Changes to a minibinder against a Bacillus RNase H domain protein

The target was an RNase H type-1 domain-containing protein from the Bacillus cereus group.

Target sequence: MFRYSIREIMIRKIKNMYICHCDASYNESEKTGSMGLVVFDRDNQVCLKQSKKLGQNIVTSLHAELLALNESLLVLKSMNMKDVLVNIDQRGIVNKINESKYLKSKHKEVYKPIMDEITYNLQSLEAELAWVHRNKNKIADKLSR

Starting binder: VSDERIAELLLELYRRYPHEARRVVEQIESGREINEDDFDFPPPEDQPARRIVRRIAREVRAQ

Predicted structure:
Amino acid sequence: MFRYSIREIMIRKIKNMYICHCDASYNESEKTGSMGLVVFDRDNQVCLKQSKKLGQNIVTSLHAELLALNESLLVLKSMNMKDVLVNIDQRGIVNKINESKYLKSKHKEVYKPIMDEITYNLQSLEAELAWVHRNKNKIADKLSR
Amino acid sequence: VSDERIAELLLELYRRYPHEARRVVEQIESGREINEDDFDFPPPEDQPARRIVRRIAREVRAQ
């Protein structure tokens, strides 16, 4: 007796996810950054666009990317969003988070607590984190500028 | 066997190209022919995605 095929299970997953893209911009001279966030609903319609300042004392572009990702997750949590795929164009961040590892850097003291928050927030949302090519992240990039 | 292969290809596509995967799913459900040339893939970055869609199309036709 069969209930659902593996193909039907995958199709249902793909149809029912919200698709989120986020990105950061970094101003090295000012040590500031901004985030861009766009969310597509199950009908591929934009249901959220947001641009937001990330604050001051940002030391690297990776620092800005981590802050943007975490802030995007906080926005999704405030909306009680479920079944979310989160996309960024930083492969290193995605790989380390998904492997439960940390970025190796002279800035690791700055990165580690943010990466811990990201992990906690992904788990709280039951969200997936994936890497996409930058050509597929252009809306979030534009919103971050 | 064919269902398992389609599921694997859909997962591979979804993890890198979620919007394209969603469009492929819509074509499968509507019974429309899947054609990789109907997708806007920039050449060097999205060649693997174009190939995955073509493989899905072949597997669906073989059913």

Every structure and outcome here was predicted by computer, and none was measured.

1. The first variant was E4→P/A7→V/E29→R. Binder E4 and A7, in helix 1, had rested against target I6, while E29, in helix 2, touched target I11 and formed a salt bridge with K15. Due to these changes, the predicted interaction was badly undermined, and no reliable binding pose emerged. Proline may have disturbed the helix, or arginine may have repelled target K15.

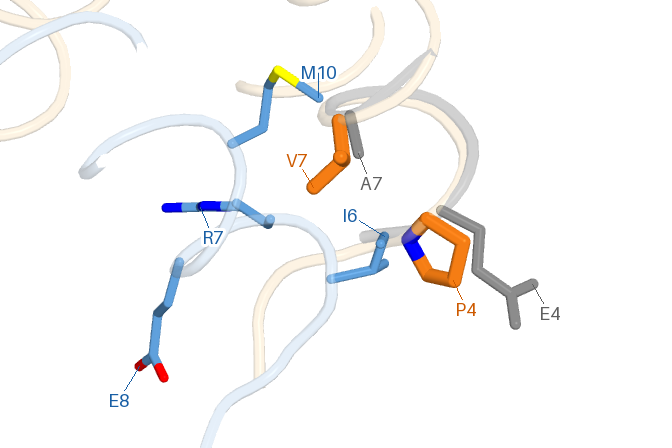
A7→V and E4→P overlaid on the earlier pose near target I6, R7 and M10, with old side chains gray, new ones orange and target residues blue. In every panel, a dashed line is a polar contact in that particular model; some don't hold up in repeat predictions, and the text doesn't count them.

2. P18→F/E20→W/R22→W altered helix 2. P18 had contacted target I19 and L85, E20 paired with target K136, and R22 hydrogen-bonded to target N44 and the backbone of I14, M17 and D41. Introducing the three aromatics sharply lowered predicted affinity. The binder could not be placed with confidence, perhaps because bulky rings could not replace those polar contacts.

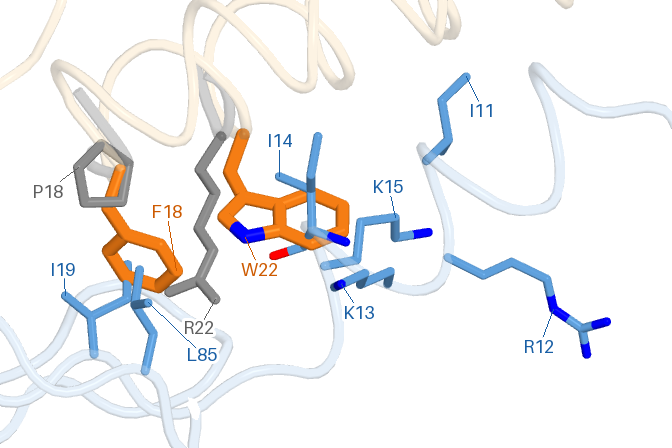
R22→W and P18→F overlaid on the earlier pose near target I14, K15, I19 and L85.

3. L11→R replaced a helix 1 leucine lying against target M10. This form of the binder was predicted to grip more tightly and became the current lead. Arginine kept the M10 contact, while binder A7 gained target R7 and binder Y14 gained target M10 and E128. Its long stem probably stood in for leucine while its charged tip tolerated water.

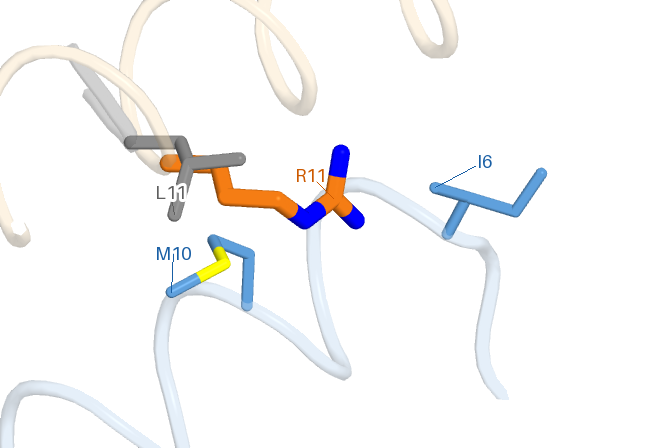
L11→R beside target I6 and M10.

4. E29→A removed the glutamate that touched target I11 and paired with K15. Bottom line: poorer predicted binding. Alanine made no lasting contact, so the lost salt bridge was the likely cost.

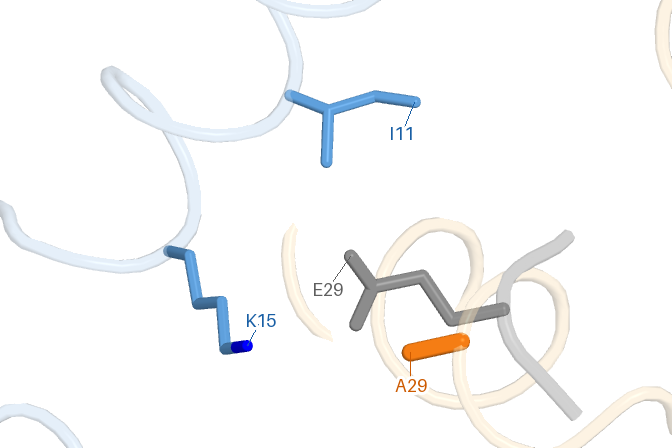
E29→A beside target I11 and K15.

5. H19→L changed a helix 2 histidine that sat against target I19 and F40 and hydrogen-bonded to H21. Due to this change, the modelled interaction was weakened. Leucine kept both hydrophobic contacts and added target N44, but the bond to H21 disappeared, and binder Y14 lost target K13 and E128. Those losses apparently outweighed the gains.

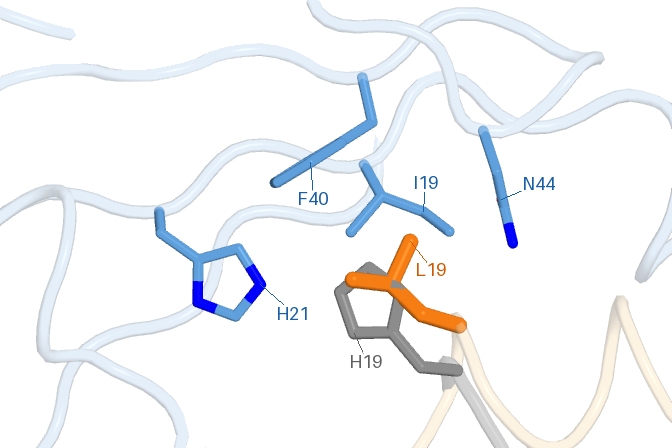
H19→L beside target I19, H21, F40 and N44.

6. R22→K exchanged the arginine bonded to target N44 and the backbone of M17 and D41. Introducing lysine greatly lowered expected affinity, leaving no dependable pose. Charge alone seemed insufficient: lysine's single amine cannot span several acceptors as arginine's broad guanidinium group can.

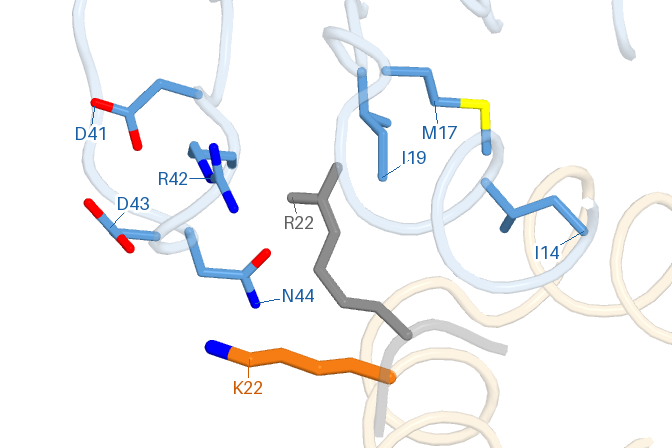
R22→K beside target M17, I19, D41 and N44.

7. R16→G/P42→S/P43→G changed three loop residues. R16 had leaned on target W131, P42 met target K136, and P43 grazed target N135. This form was predicted to grip far less tightly, with no convincing pose. Removing two prolines and adding two glycines may have loosened the loops too much.

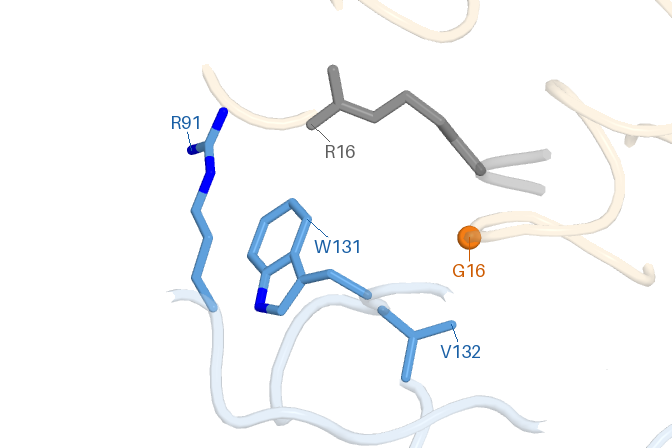
R16→G near target R91, W131 and V132.

8. H19→F/E26→D/I28→L lay along helix 2. H19 had contacted target I19, F40 and H21, E26 had no regular partner, and I28 brushed target R7 and I11. Bottom line: improved predicted binding, making this the current lead. F19 lay against target I19, F40 and N44, binder R11 paired with target E128, and binder R15 hydrogen-bonded to target N87 and L129. A flat ring may suit this patch better than leucine did, though phenylalanine was not tested alone.

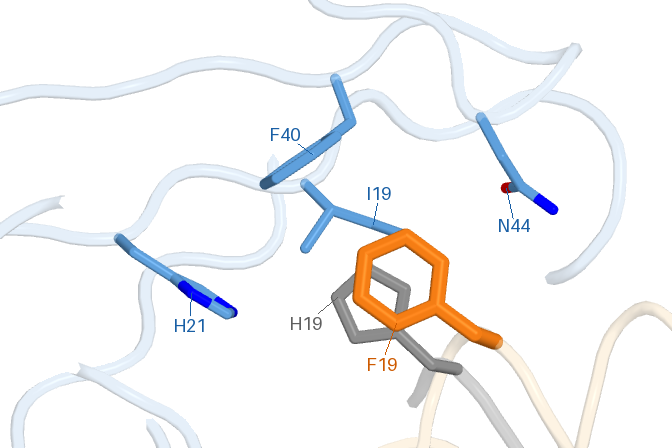
H19→F beside target I19, H21, F40 and N44.

9. P43→G replaced a loop proline that by now had no persistent target contact. Due to this change, the predicted interaction was reinforced, and the variant became the current lead. Glycine made no lasting contact either, so the contacts did not explain the gain.

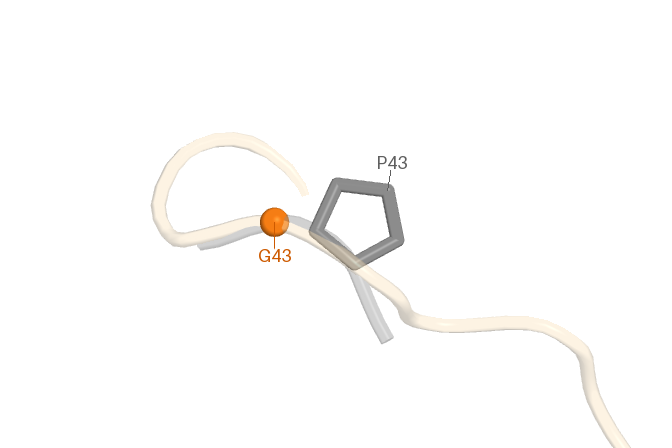
P43→G, with no target residue close enough to draw.

10. R22→Y replaced the arginine bonded to target N44 and the backbone of I14, M17 and D41. Introducing tyrosine cut predicted affinity steeply, and no trustworthy pose remained. A rigid ring with one hydroxyl presumably could not rebuild that network.

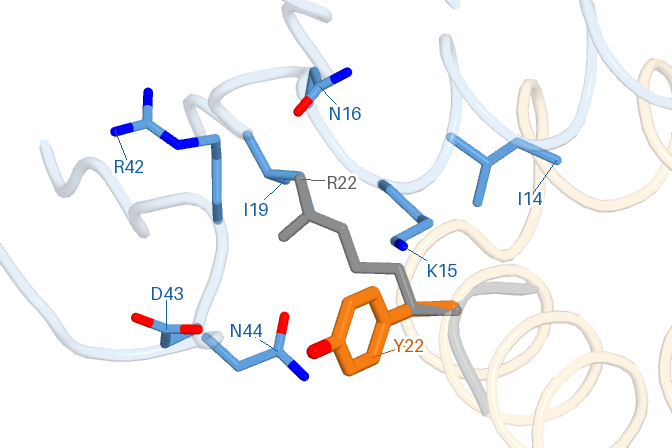
R22→Y overlaid on the earlier pose near target I14, I19, R42 and N44.

11. Y14→I changed a helix 1 tyrosine that covered target M10, K13, I14, M17 and L85 and hydrogen-bonded to E128. The isoleucine form was predicted to grip less tightly. It kept only target I14, M17 and L85, and binder R15 lost its links to target N87, E128 and L129. The smaller side chain probably left this broad patch underfilled, and it offered no hydrogen bond.

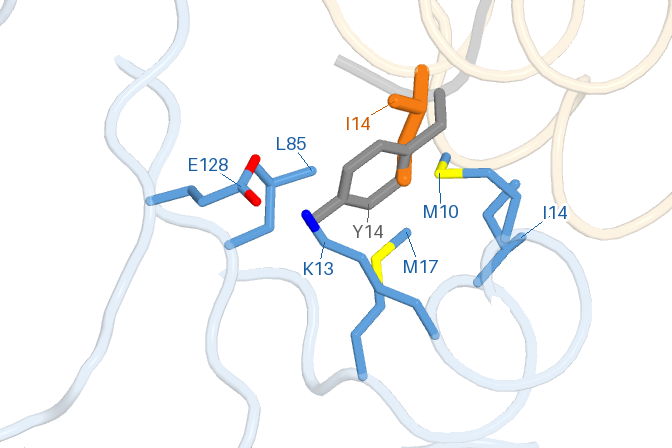
Y14→I beside target M10, I14, M17, L85 and E128.

12. Y14→W/R16→G/V25→A changed that same tyrosine, along with R16, which touched target W131 near the like-charged R91, and V25, which met target I11, I14 and K15. Bottom line: better computed binding, and all three entered the current lead. W14 spanned target M10, I14, M17, I19 and L85 and hydrogen-bonded to E128. A25 kept target I11 and I14, and binder D26 gained a salt bridge with target K15, although binder R15 lost its polar links. The larger ring, relief of charge repulsion or the new bridge could each have helped.

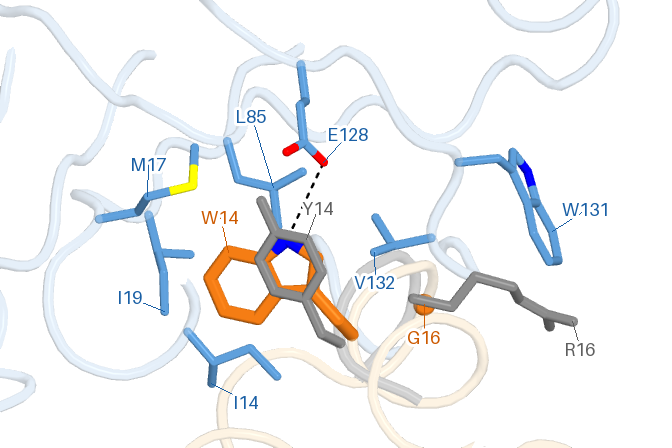
Y14→W and R16→G near target I14, I19, L85, E128 and W131.

13. R11→L/W14→H/Y17→H replaced the arginine on target M10, the tryptophan on the hydrophobic patch, and a loop tyrosine with no stable contact. Due to these changes, the modelled interaction was undermined. L11 still touched target M10 and H17 skimmed target K136, but H14 reached only target I14 and L85, with no bond to E128. As with isoleucine, reduced coverage from position 14 was a plausible cause, though not isolated here.

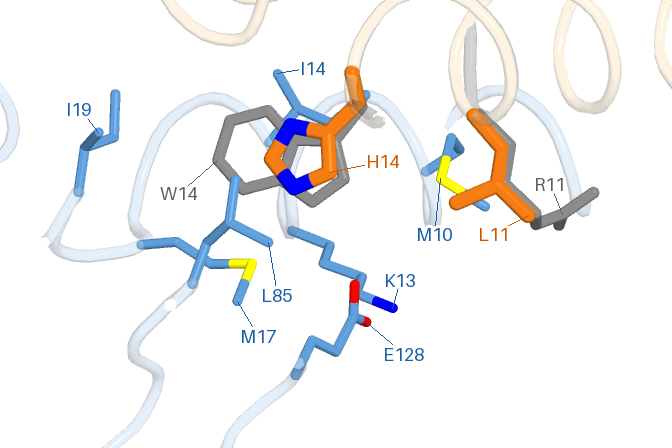
W14→H and R11→L near target M10, I14, L85 and E128.

14. E29→A was tried again on the current lead, where the glutamate still paired with target K15. Introducing alanine kept predicted affinity about the same, and the change was not carried forward. A29 touched target K15, and binder E20 gained a salt bridge with target K136. Unlike in variant 4, binder D26 was available to pair with K15, which may have made E29 dispensable.

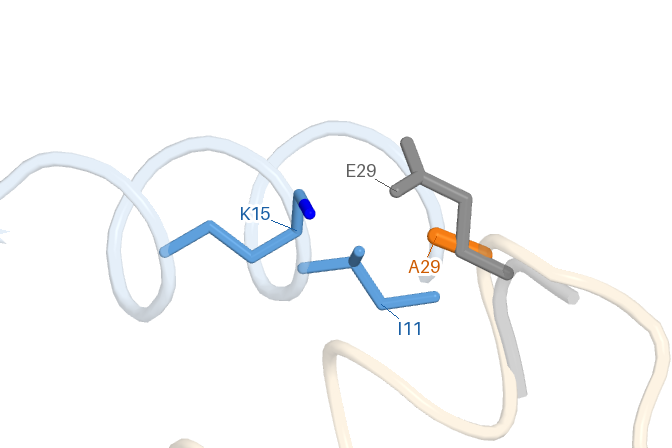
E29→A beside target I11 and K15.

15. P18→S/E45→Y/Q63→R changed three separate sites. P18 had sat on target I19 and L85, E45 in helix 3 touched target H133 and bonded to N135, and the terminal Q63 bonded to target R7. This form was predicted to grip far less tightly. S18 lost target L85, Y45 lost target N135, and R63 put a positive charge beside target R7. Binder D46 also lost its salt bridge with target K136, so several penalties probably added up.

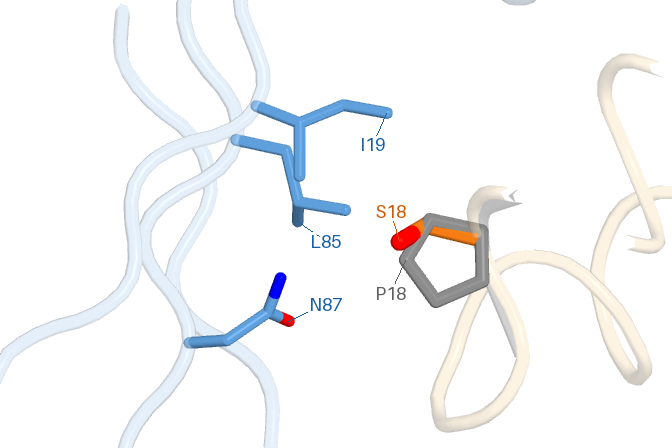
P18→S beside target I19, L85 and N87.

16. R22→V replaced the arginine that bonded to the target backbone and lay against target I19 and R42. Bottom line: poorer predicted binding. Valine touched only target I14, and the hydrogen bonds were gone. The setback was milder than with lysine or tyrosine, perhaps because a small side chain was easier to accommodate.

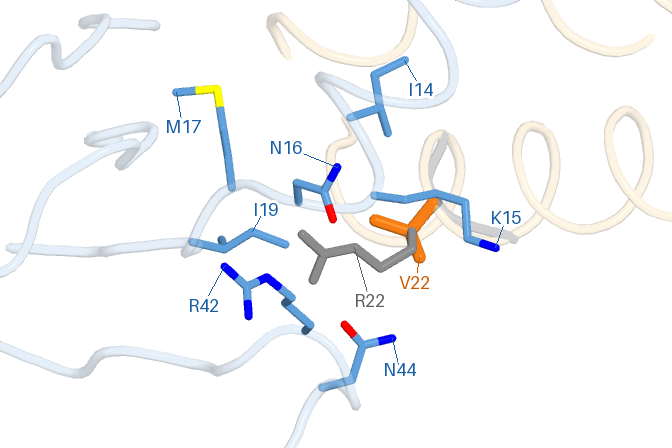
R22→V near target I14, M17, I19, R42 and N44.

17. P18→D/A25→Y/L28→Q altered the nonpolar face of helix 2, where P18 met target I19 and L85, A25 met target I11 and I14, and L28 met target I11. Due to these changes, the predicted interaction was severely weakened, and the binder found no reliable placement. Polar groups against hydrophobic residues, or crowding by tyrosine, could have been responsible.

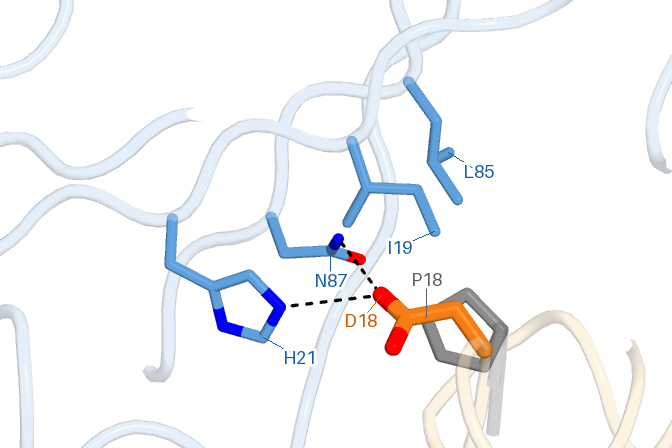
P18→D near target I19, H21, L85 and N87.

18. V24→A trimmed a helix 2 valine with no sustained target contact. Introducing alanine left expected affinity essentially unchanged, and the current lead stayed. A24 also made no lasting contact, which likely explained the tolerance, although binder E20 picked up a salt bridge with target K136.

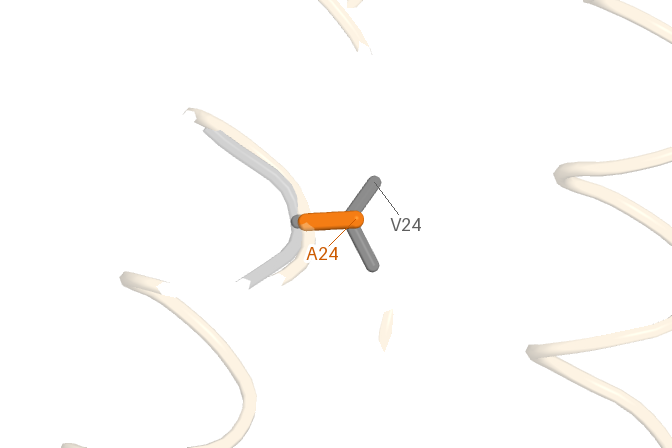
V24→A, with no target residue close enough to draw.

The best design was variant 12, carrying L11→R/Y14→W/R16→G/H19→F/V25→A/E26→D/I28→L/P43→G. It was predicted to bind far better than the start, with a confidently modelled interface.

Final binder: VSDERIAELLRELWRGYPFEARRVADQLESGREINEDDFDFPGPEDQPARRIVRRIAREVRAQ

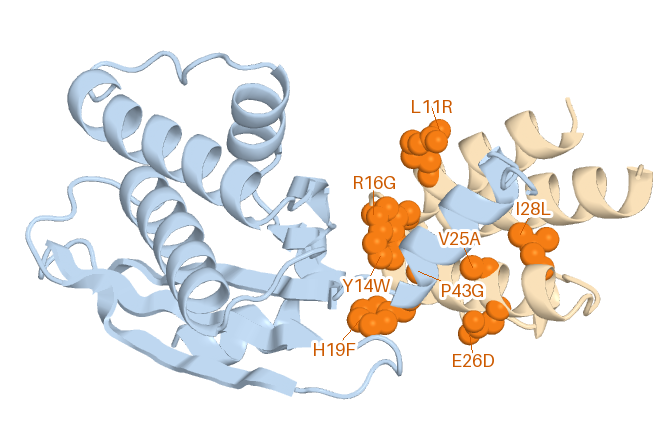
The final complex, with the target pale blue, the binder pale orange and side chains that differ from the start as orange spheres.

Overall, the predictions favored a binder that covered the target's hydrophobic surface and anchored itself with arginine at position 22, bonded to target N44 and the nearby backbone. Binder position 14 did best with a large aromatic able to span target M10, I14, M17 and L85 and hydrogen-bond to E128. Arginine at 11 and glycine at 43 each helped alone. Binder P18, F19, A25 and L28 supplied further nonpolar contacts, though the evidence for them came from combined changes. Around that core, the predictions favored at least one acidic residue, at 26 or 29, facing target K15, and the best design kept acidic or polar partners for target R7, N135 and K136. They disfavored every tested replacement of binder R22, smaller side chains at 14 and leucine at 19. Less certainly, they also disfavored replacing binder P18 or P42 and placing positive charge beside target R7 or K15.